Sequence changes in a minibinder against a MarR family regulator

The target is a MarR family DNA-binding transcriptional regulator from Actinomycetes.

Target sequence: MTSEDPGYDSDEVDALVASWSRERPDVDVSSLEIWSRVWRLSQILSGVRAGAYQEHDLAVWEFDVLSALRKLGLPYRASVGQLMRDNHVTSGTMTNRVDRLAERQFVRRRPDPHDRRSVLVELTAAGRERVDGALSSLARAEARMLAGIDEADRRVLQDRLRALLASQDGDE

Starting binder sequence: SEDEEEQYRRERRSIISMLRRFIEMYRQYSDDEKKYKKLQELLQKAENAKSPKEFYDLDDEFMEYVYINLGPFYPFLILL

Folding the sequences together gives this model.
Amino acid sequence: MTSEDPGYDSDEVDALVASWSRERPDVDVSSLEIWSRVWRLSQILSGVRAGAYQEHDLAVWEFDVLSALRKLGLPYRASVGQLMRDNHVTSGTMTNRVDRLAERQFVRRRPDPHDRRSVLVELTAAGRERVDGALSSLARAEARMLAGIDEADRRVLQDRLRALLASQDGDE
Amino acid sequence: SEDEEEQYRRERRSIISMLRRFIEMYRQYSDDEKKYKKLQELLQKAENAKSPKEFYDLDDEFMEYVYINLGPFYPFLILL
Repeated sequence: MTSEDPGYDSDEVDALVASWSRERPDVDVSSLEIWSRVWRLSQILSGVRAGAYQEHDLAVWEFDVLSALRKLGLPYRASVGQLMRDNHVTSGTMTNRVDRLAERQFVRRRPDPHDRRSVLVELTAAGRERVDGALSSLARAEARMLAGIDEADRRVLQDRLRALLASQDGDE
Repeated sequence: SEDEEEQYRRERRSIISMLRRFIEMYRQYSDDEKKYKKLQELLQKAENAKSPKEFYDLDDEFMEYVYINLGPFYPFLILL
């Protein structure tokens, strides 16, 4: 067996790096070992997450709104403005989303006692049950993705990813 | 009301512009013709929407498609 066939332990990112190392030996492309895999894993993660939500009959945007409310703790309320910021959408988009979730009885509107021009959106018991189920499925699915990495290595990965994110903060 | 309709028209123009820019950016990164055509179809449906509800539903459908099928590009859509 020659070293020219790296088939075991080799993945598509290894092939990518090998190709660029051949075509541009003047450029250090070693960073692709990390960033190309992060890019590909992000795509896989999106599908895994959407699948976990779908098990509970939730679209991704539904989970995003319901989870934003759930994370706040009792009474699971937020203004539309806060939901807009947390979900990075316009007022019209969020109002329409709230209408659709209310039609499914997952949220309800409440008057804001502190701002008459504002409406609070509140998670219902049905909405809470749905998003809690979806979160449990999500956690199980993501845990399965990590199954090949032991607990000690997971902690190292967490620490390194935390450090990488922190190094990007100074630009905003 | 007139204020609500005007706000919708402003938001609609802004959202369509953003979706179009996203498609142009995606095309610069990818030759995947099937996904490109799907994005164009979704944009065209949103452009032809007959009501605010239909428009926002189609915008959500576009965002959902990007999240599921183009995951790494999703942050560009929501942060543009």

All structures and all shifts in binding described here are computed predictions, and none has been checked by experiment.

Trial 1 makes D60->N in helix 3 of the binder, and the variant's predicted grip on the target is about as tight as before. The aspartate forms salt bridges with target R97 and R100, whereas the asparagine hydrogen bonds to R97. A neutral polar group therefore seems able to stand in for the charge. The starting design is retained.

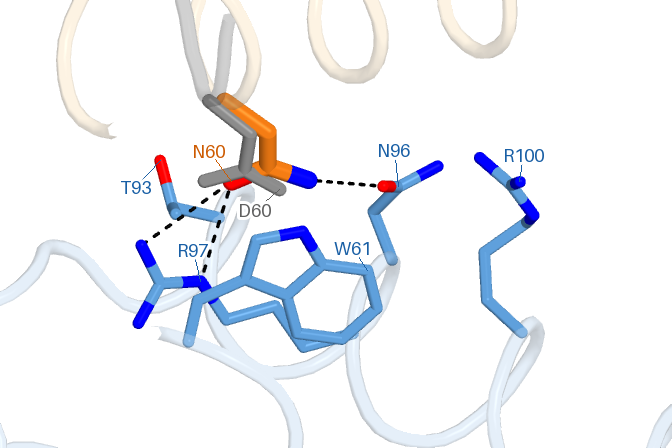
Binder D60->N near target R97 and R100, with the old side chain in gray, the new one in orange and target residues in blue. Only one of the repeated predictions is pictured each time, with dashes for its possible hydrogen bonds; some don't hold up in repeat predictions, and the text doesn't count them.

Trial 2 combines D60->E and E64->F, which are expected to weaken binding greatly. Binder E64 originally lies against target A59 and V60 and hydrogen bonds to the V60 backbone. The variant cannot be placed reliably on the target. Phenylalanine cannot make that bond, and the longer acid at 60 may fit poorly, but the two effects are not separated. Both changes are dropped.

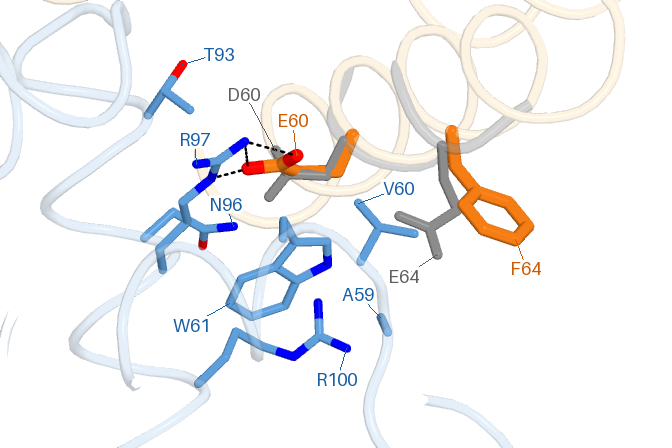
Binder D60->E and E64->F with target A59, V60, R97 and R100.

Trial 3 makes G71->Y, and modelling suggests that recognition of the target is essentially unaffected. The glycine backbone hydrogen bonds to target Q43. The tyrosine instead rests against target S42 and S46, while binder I15 loses its packing with target T90. Gains and losses apparently cancel, and the glycine stays.

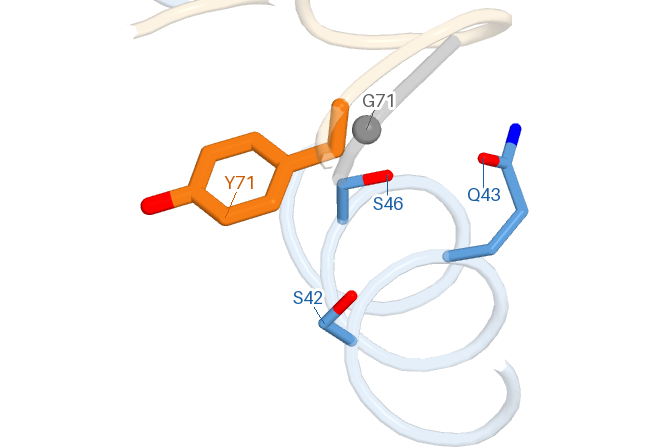
Binder G71->Y with target S42, Q43 and S46.

Trial 4 pairs Q7->N with E64->D, and the computed grip is tighter than before. Binder position 7, in helix 1, only grazes target S91 in either form. The shorter acid at 64 hydrogen bonds to the backbone of target W61 as well as V60. Elsewhere, binder E11 gains packing with target T90 and hydrogen bonds to S91, while binder D60 loses its salt bridge to target R100. A closer fit between carboxylate and backbone amides is a plausible cause, although neither change is tested alone. Both are carried forward.

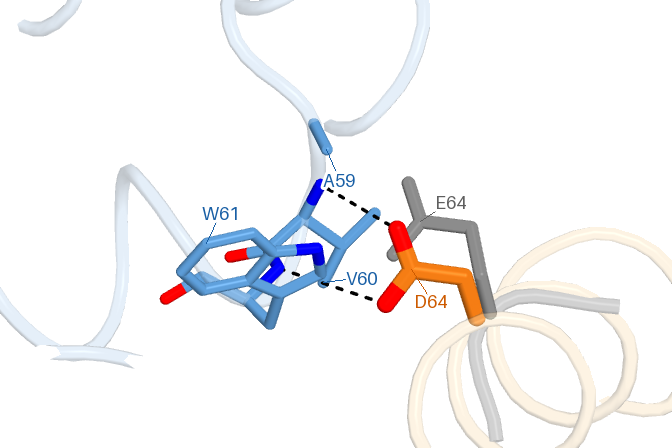
Binder E64->D with target A59, V60 and W61.

Trial 5 introduces I15->Q and P72->I, and the expectation is weaker binding. Binder I15 lightly brushes target T90 and T93, whereas glutamine finds no lasting partner. Binder P72 sits against target W39 and Q43, but isoleucine keeps only W39. Binder E11 also loses its bond to the target S91 backbone. Either change could account for the thinner interface, and neither is kept.

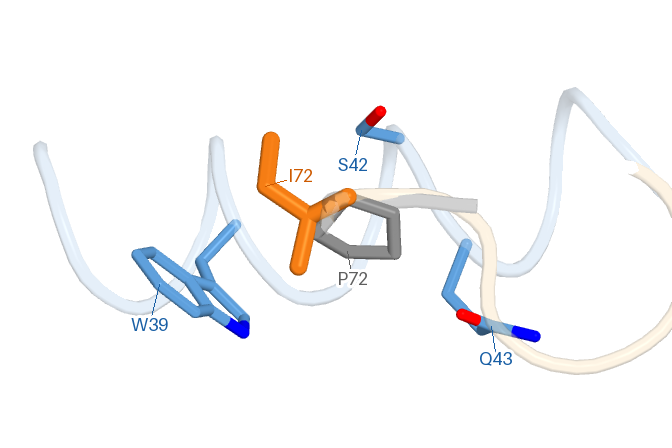
Binder P72->I with target W39, S42 and Q43.

Trial 6 makes Y67->N and I78->V, which the model suggests severely hinder recognition. In the best design so far, binder Y67 lies against target S46 and V60, with its backbone bonded to S46, and binder I78 contacts target H88. The variant has no dependable binding mode. Both replacements are smaller, so lost nonpolar contact is a reasonable inference. The pair is discarded.

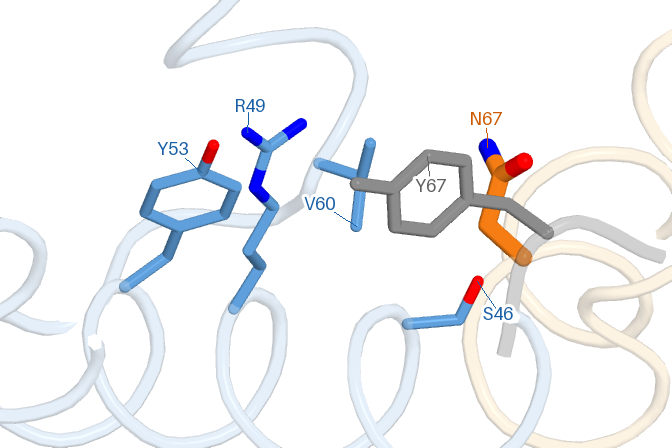
Binder Y67->N with target S46, R49, Y53 and V60.

Trial 7 combines K53->S with D60->N, and the predicted grip tightens. Serine removes a positive charge from beside target R100 and makes only marginal contact itself. Binder N60 stays against target W61 and replaces the salt bridge to target R97 with a hydrogen bond, while binder D57 loses its packing with target R100. Since D60->N made little difference in trial 1, relief of charge repulsion is the likelier explanation, though that trial used a different background. Both changes enter the best design so far.

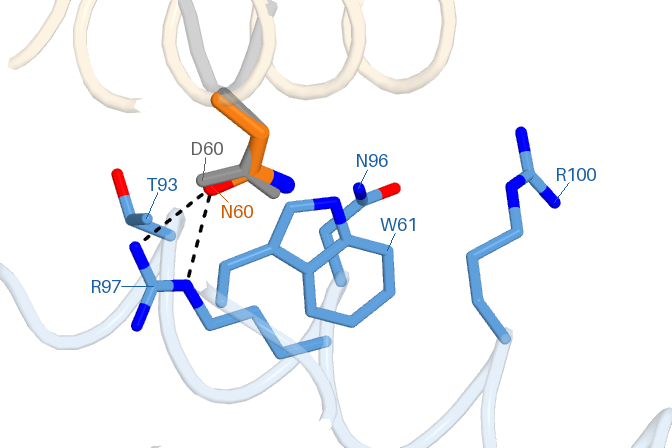
Binder D60->N with target W61, N96, R97 and R100.

Trial 8 makes S53->K and Y67->K, which are expected to weaken binding. Binder K53 forms a salt bridge with target E103 but again brings a like charge to target R100. Binder K67 pairs with target D64 but gives up the tyrosine's packing with target S46, and the backbone of binder I68 loses its bond to target Q43. The new salt bridges apparently fail to repay these costs, and neither lysine is adopted.

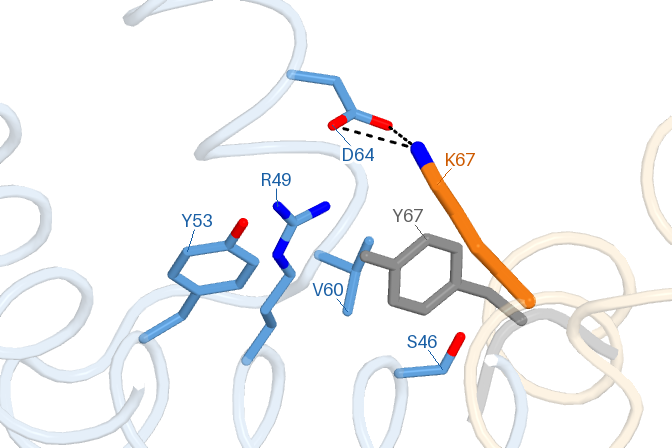
Binder Y67->K with target S46, V60 and D64.

Trial 9 makes I68->N alone, and modelling indicates much poorer recognition. The isoleucine nestles against target A50 and V60, which the asparagine scarcely reaches. Some contacts appear elsewhere, but the hydrogen bonds from binder D59 to target T93 and from binder D64 to the target W61 backbone disappear, as does the contact of binder M63 with target V89. This nonpolar patch seems to need a hydrophobic partner to seat helix 3, and I68 is retained.

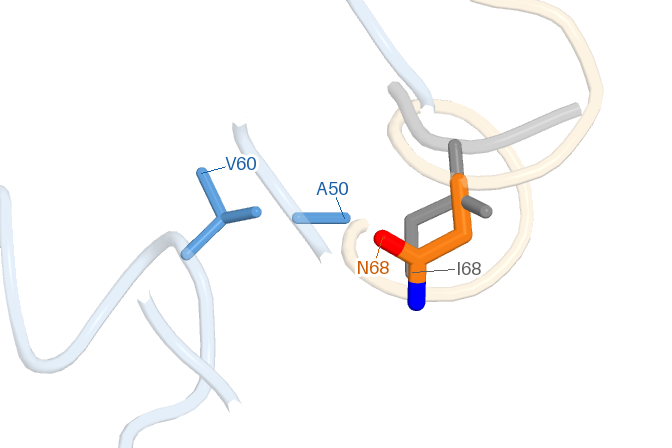
Binder I68->N with target A50 and V60.

Trial 10 makes F73->W, and the computed grip is not appreciably tighter or looser. Either aromatic side chain leans on target W39, and the larger ring finds no additional partner. Phenylalanine appears sufficient and stays in place.

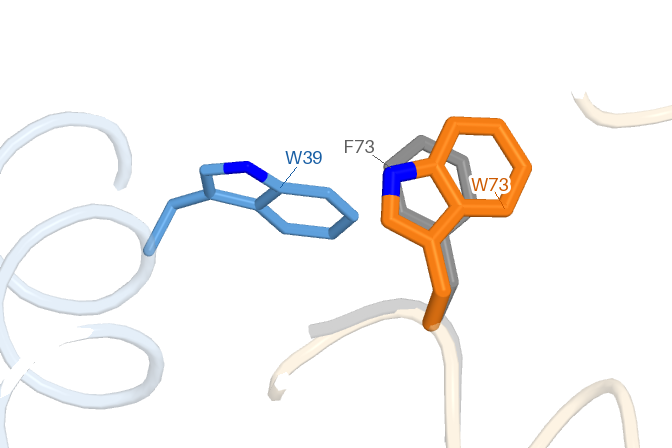
Binder F73->W with target W39.

Trial 11 makes L70->P, and binding is expected to be far weaker. The leucine has only a glancing contact with target Q43, so direct contacts do not explain why the variant lacks a well-defined placement. Proline has no backbone amide hydrogen and restricts the chain, so it may distort helix 3 amid several interface residues. The change is rejected.

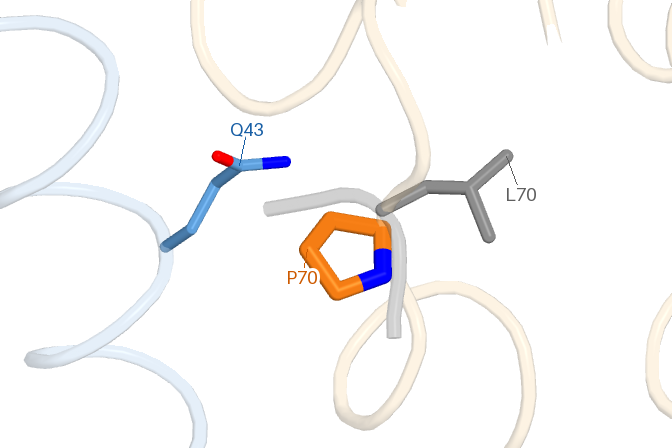
Binder L70->P with target Q43.

Trial 12 makes Y56->E, which the model suggests strongly hinders recognition. The tyrosine covers target G92, T93 and N96, and no reliable complex emerges with glutamate. Glycine leaves the target backbone exposed, offering a surface that probably suits a flat ring better than a flexible, charged side chain. Y56 is kept.

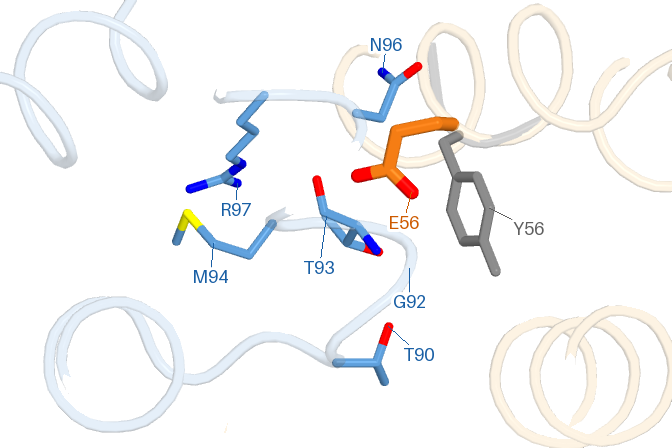
Binder Y56->E, laid onto the earlier design's pose, with target G92, T93 and N96.

Trial 13 pairs Y56->F with Y67->E, and the predicted grip is far looser. The variant's position on the target is uncertain. Phenylalanine preserves the ring that covers target G92 and T93 but lacks the hydroxyl. Glutamate removes the ring beside target S46 and V60 and could bring a like charge near target D64. The latter is chemically the more drastic change, but a role for the hydroxyl cannot be excluded. Both tyrosines stay.

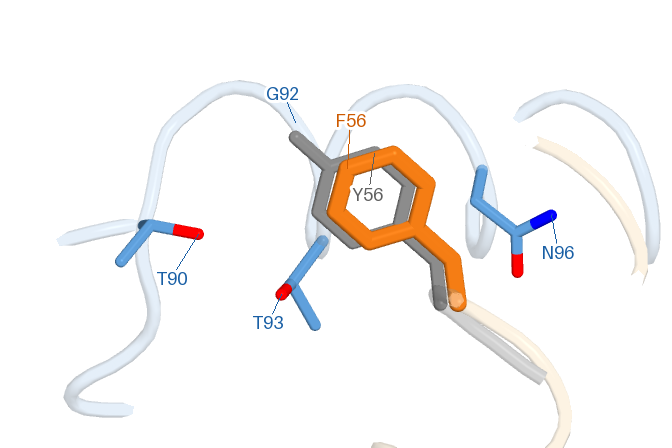
Binder Y56->F with target T90, G92, T93 and N96.

Trial 14 makes Y56->N and N69->T, and the expectation is a large loss of binding. The new contacts cannot be assigned with confidence. Removing the ring from target G92, T93 and N96 may be responsible, in line with trial 12. However, the backbone of binder N69 bonds to target Q43, and a beta-branched threonine might disturb that turn of the helix. Neither change is carried forward.

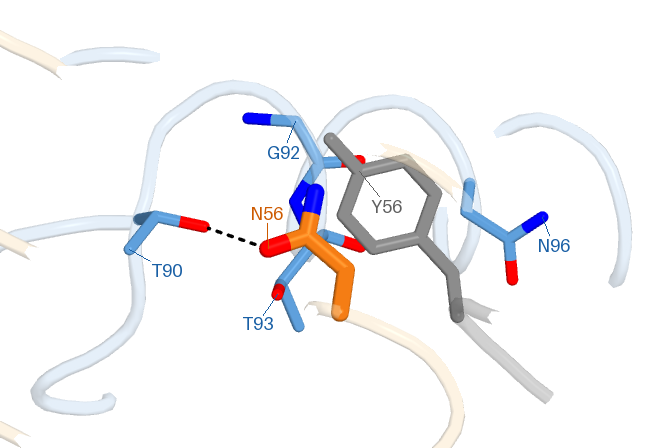
Binder Y56->N with target T90, G92, T93 and N96.

Trial 15 makes M18->K in helix 1, and modelling suggests enhanced recognition. Neither residue contacts the target consistently, and the only gain at the interface is that binder N60 now rests against target R97. The contacts do not readily explain the result, which may be indirect. K18 becomes part of the best design so far.

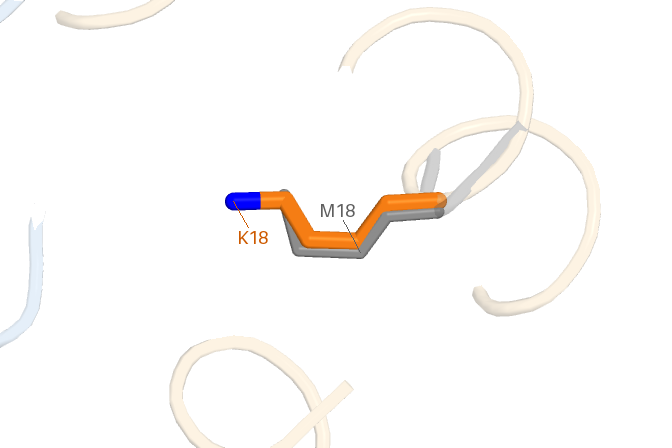
Binder M18->K, with no target residue close enough to be drawn.

Trial 16 combines Y67->K with N69->H, and the computed grip is looser than before. The lysine again keeps contact with target V60 and forms a salt bridge with target D64, but loses the packing with target S46. Binder H69 only skims target Q43, and the backbone bonds from binder positions 69 and 71 to that glutamine are lost. The pair is set aside.

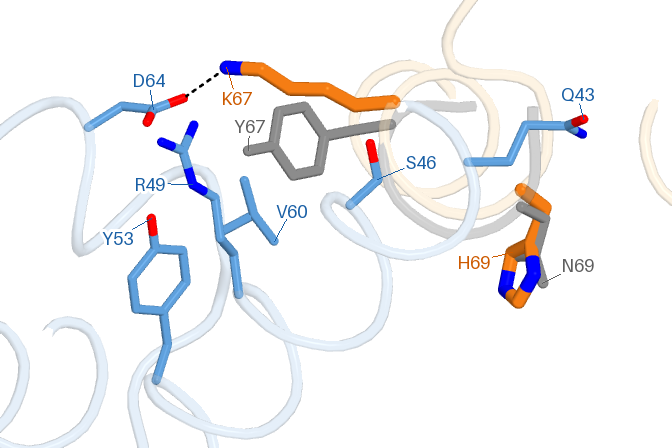
Binder Y67->K and N69->H with target Q43, S46, V60 and D64.

Trial 17 makes N69->H alone, which is expected to leave binding about unchanged. Histidine preserves the backbone hydrogen bond to target Q43, an interaction that does not directly involve the binder side chain. This points to Y67->K, alone or in concert with the histidine, as the source of the loss in trial 16. N69 is retained.

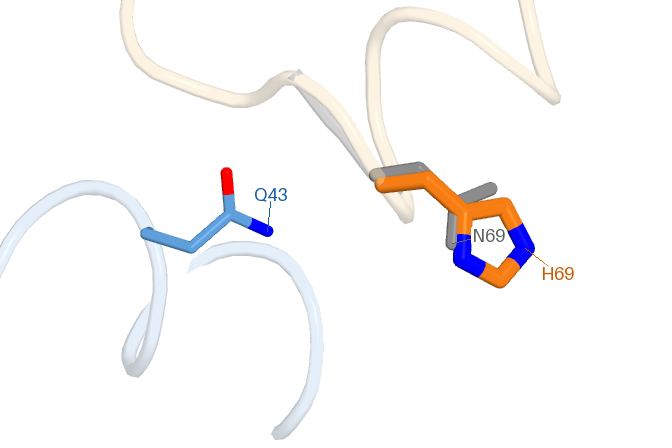
Binder N69->H with target Q43.

The best design overall is the one from trial 15. It carries Q7->N, M18->K, K53->S, D60->N and E64->D, and it is predicted to bind far better than the starting design, with a confidently modelled interface.

Final binder sequence: SEDEEENYRRERRSIISKLRRFIEMYRQYSDDEKKYKKLQELLQKAENAKSPSEFYDLDNEFMDYVYINLGPFYPFLILL

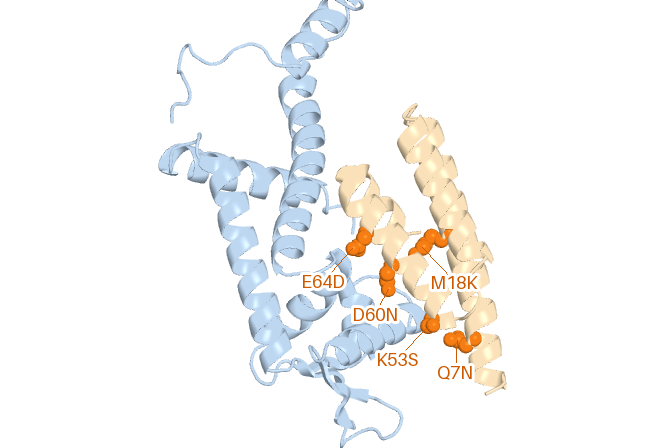
The whole final complex, with the target in pale blue, the binder in pale orange and the side chains that differ from the start as orange spheres.

For this target, the predictions favor a binder whose helix 3 presents aromatic and hydrophobic side chains among well-placed polar groups. Single changes give the clearest support for binder Y56 over target G92, T93 and N96, and for a hydrophobic binder I68 against target A50 and V60. Paired changes also support tyrosine at binder 67, beside target S46 and V60. Binder P72 and an aromatic residue at 73, either phenylalanine or tryptophan, cover target W39, while binder M63 and I78 meet target V89 and H88.

Among the polar positions, the favored design has a short acid at binder 64 facing the target V60 and W61 backbone, and a small neutral residue at binder 53 near target R100, although each arrived with a second change. Binder 60 can engage target R97 with either aspartate or asparagine. Binder D57 pairs with target R100, and binder E11 hydrogen bonds to target T90, S91 and G92, though neither was varied. Lysine is favored at binder 18 for reasons that remain unclear. The predictions argue against trading the rings at binder 56 and 67 or the isoleucine at 68 for polar or charged side chains, even where a salt bridge results, against proline at 70, and probably against a positive charge beside target R100.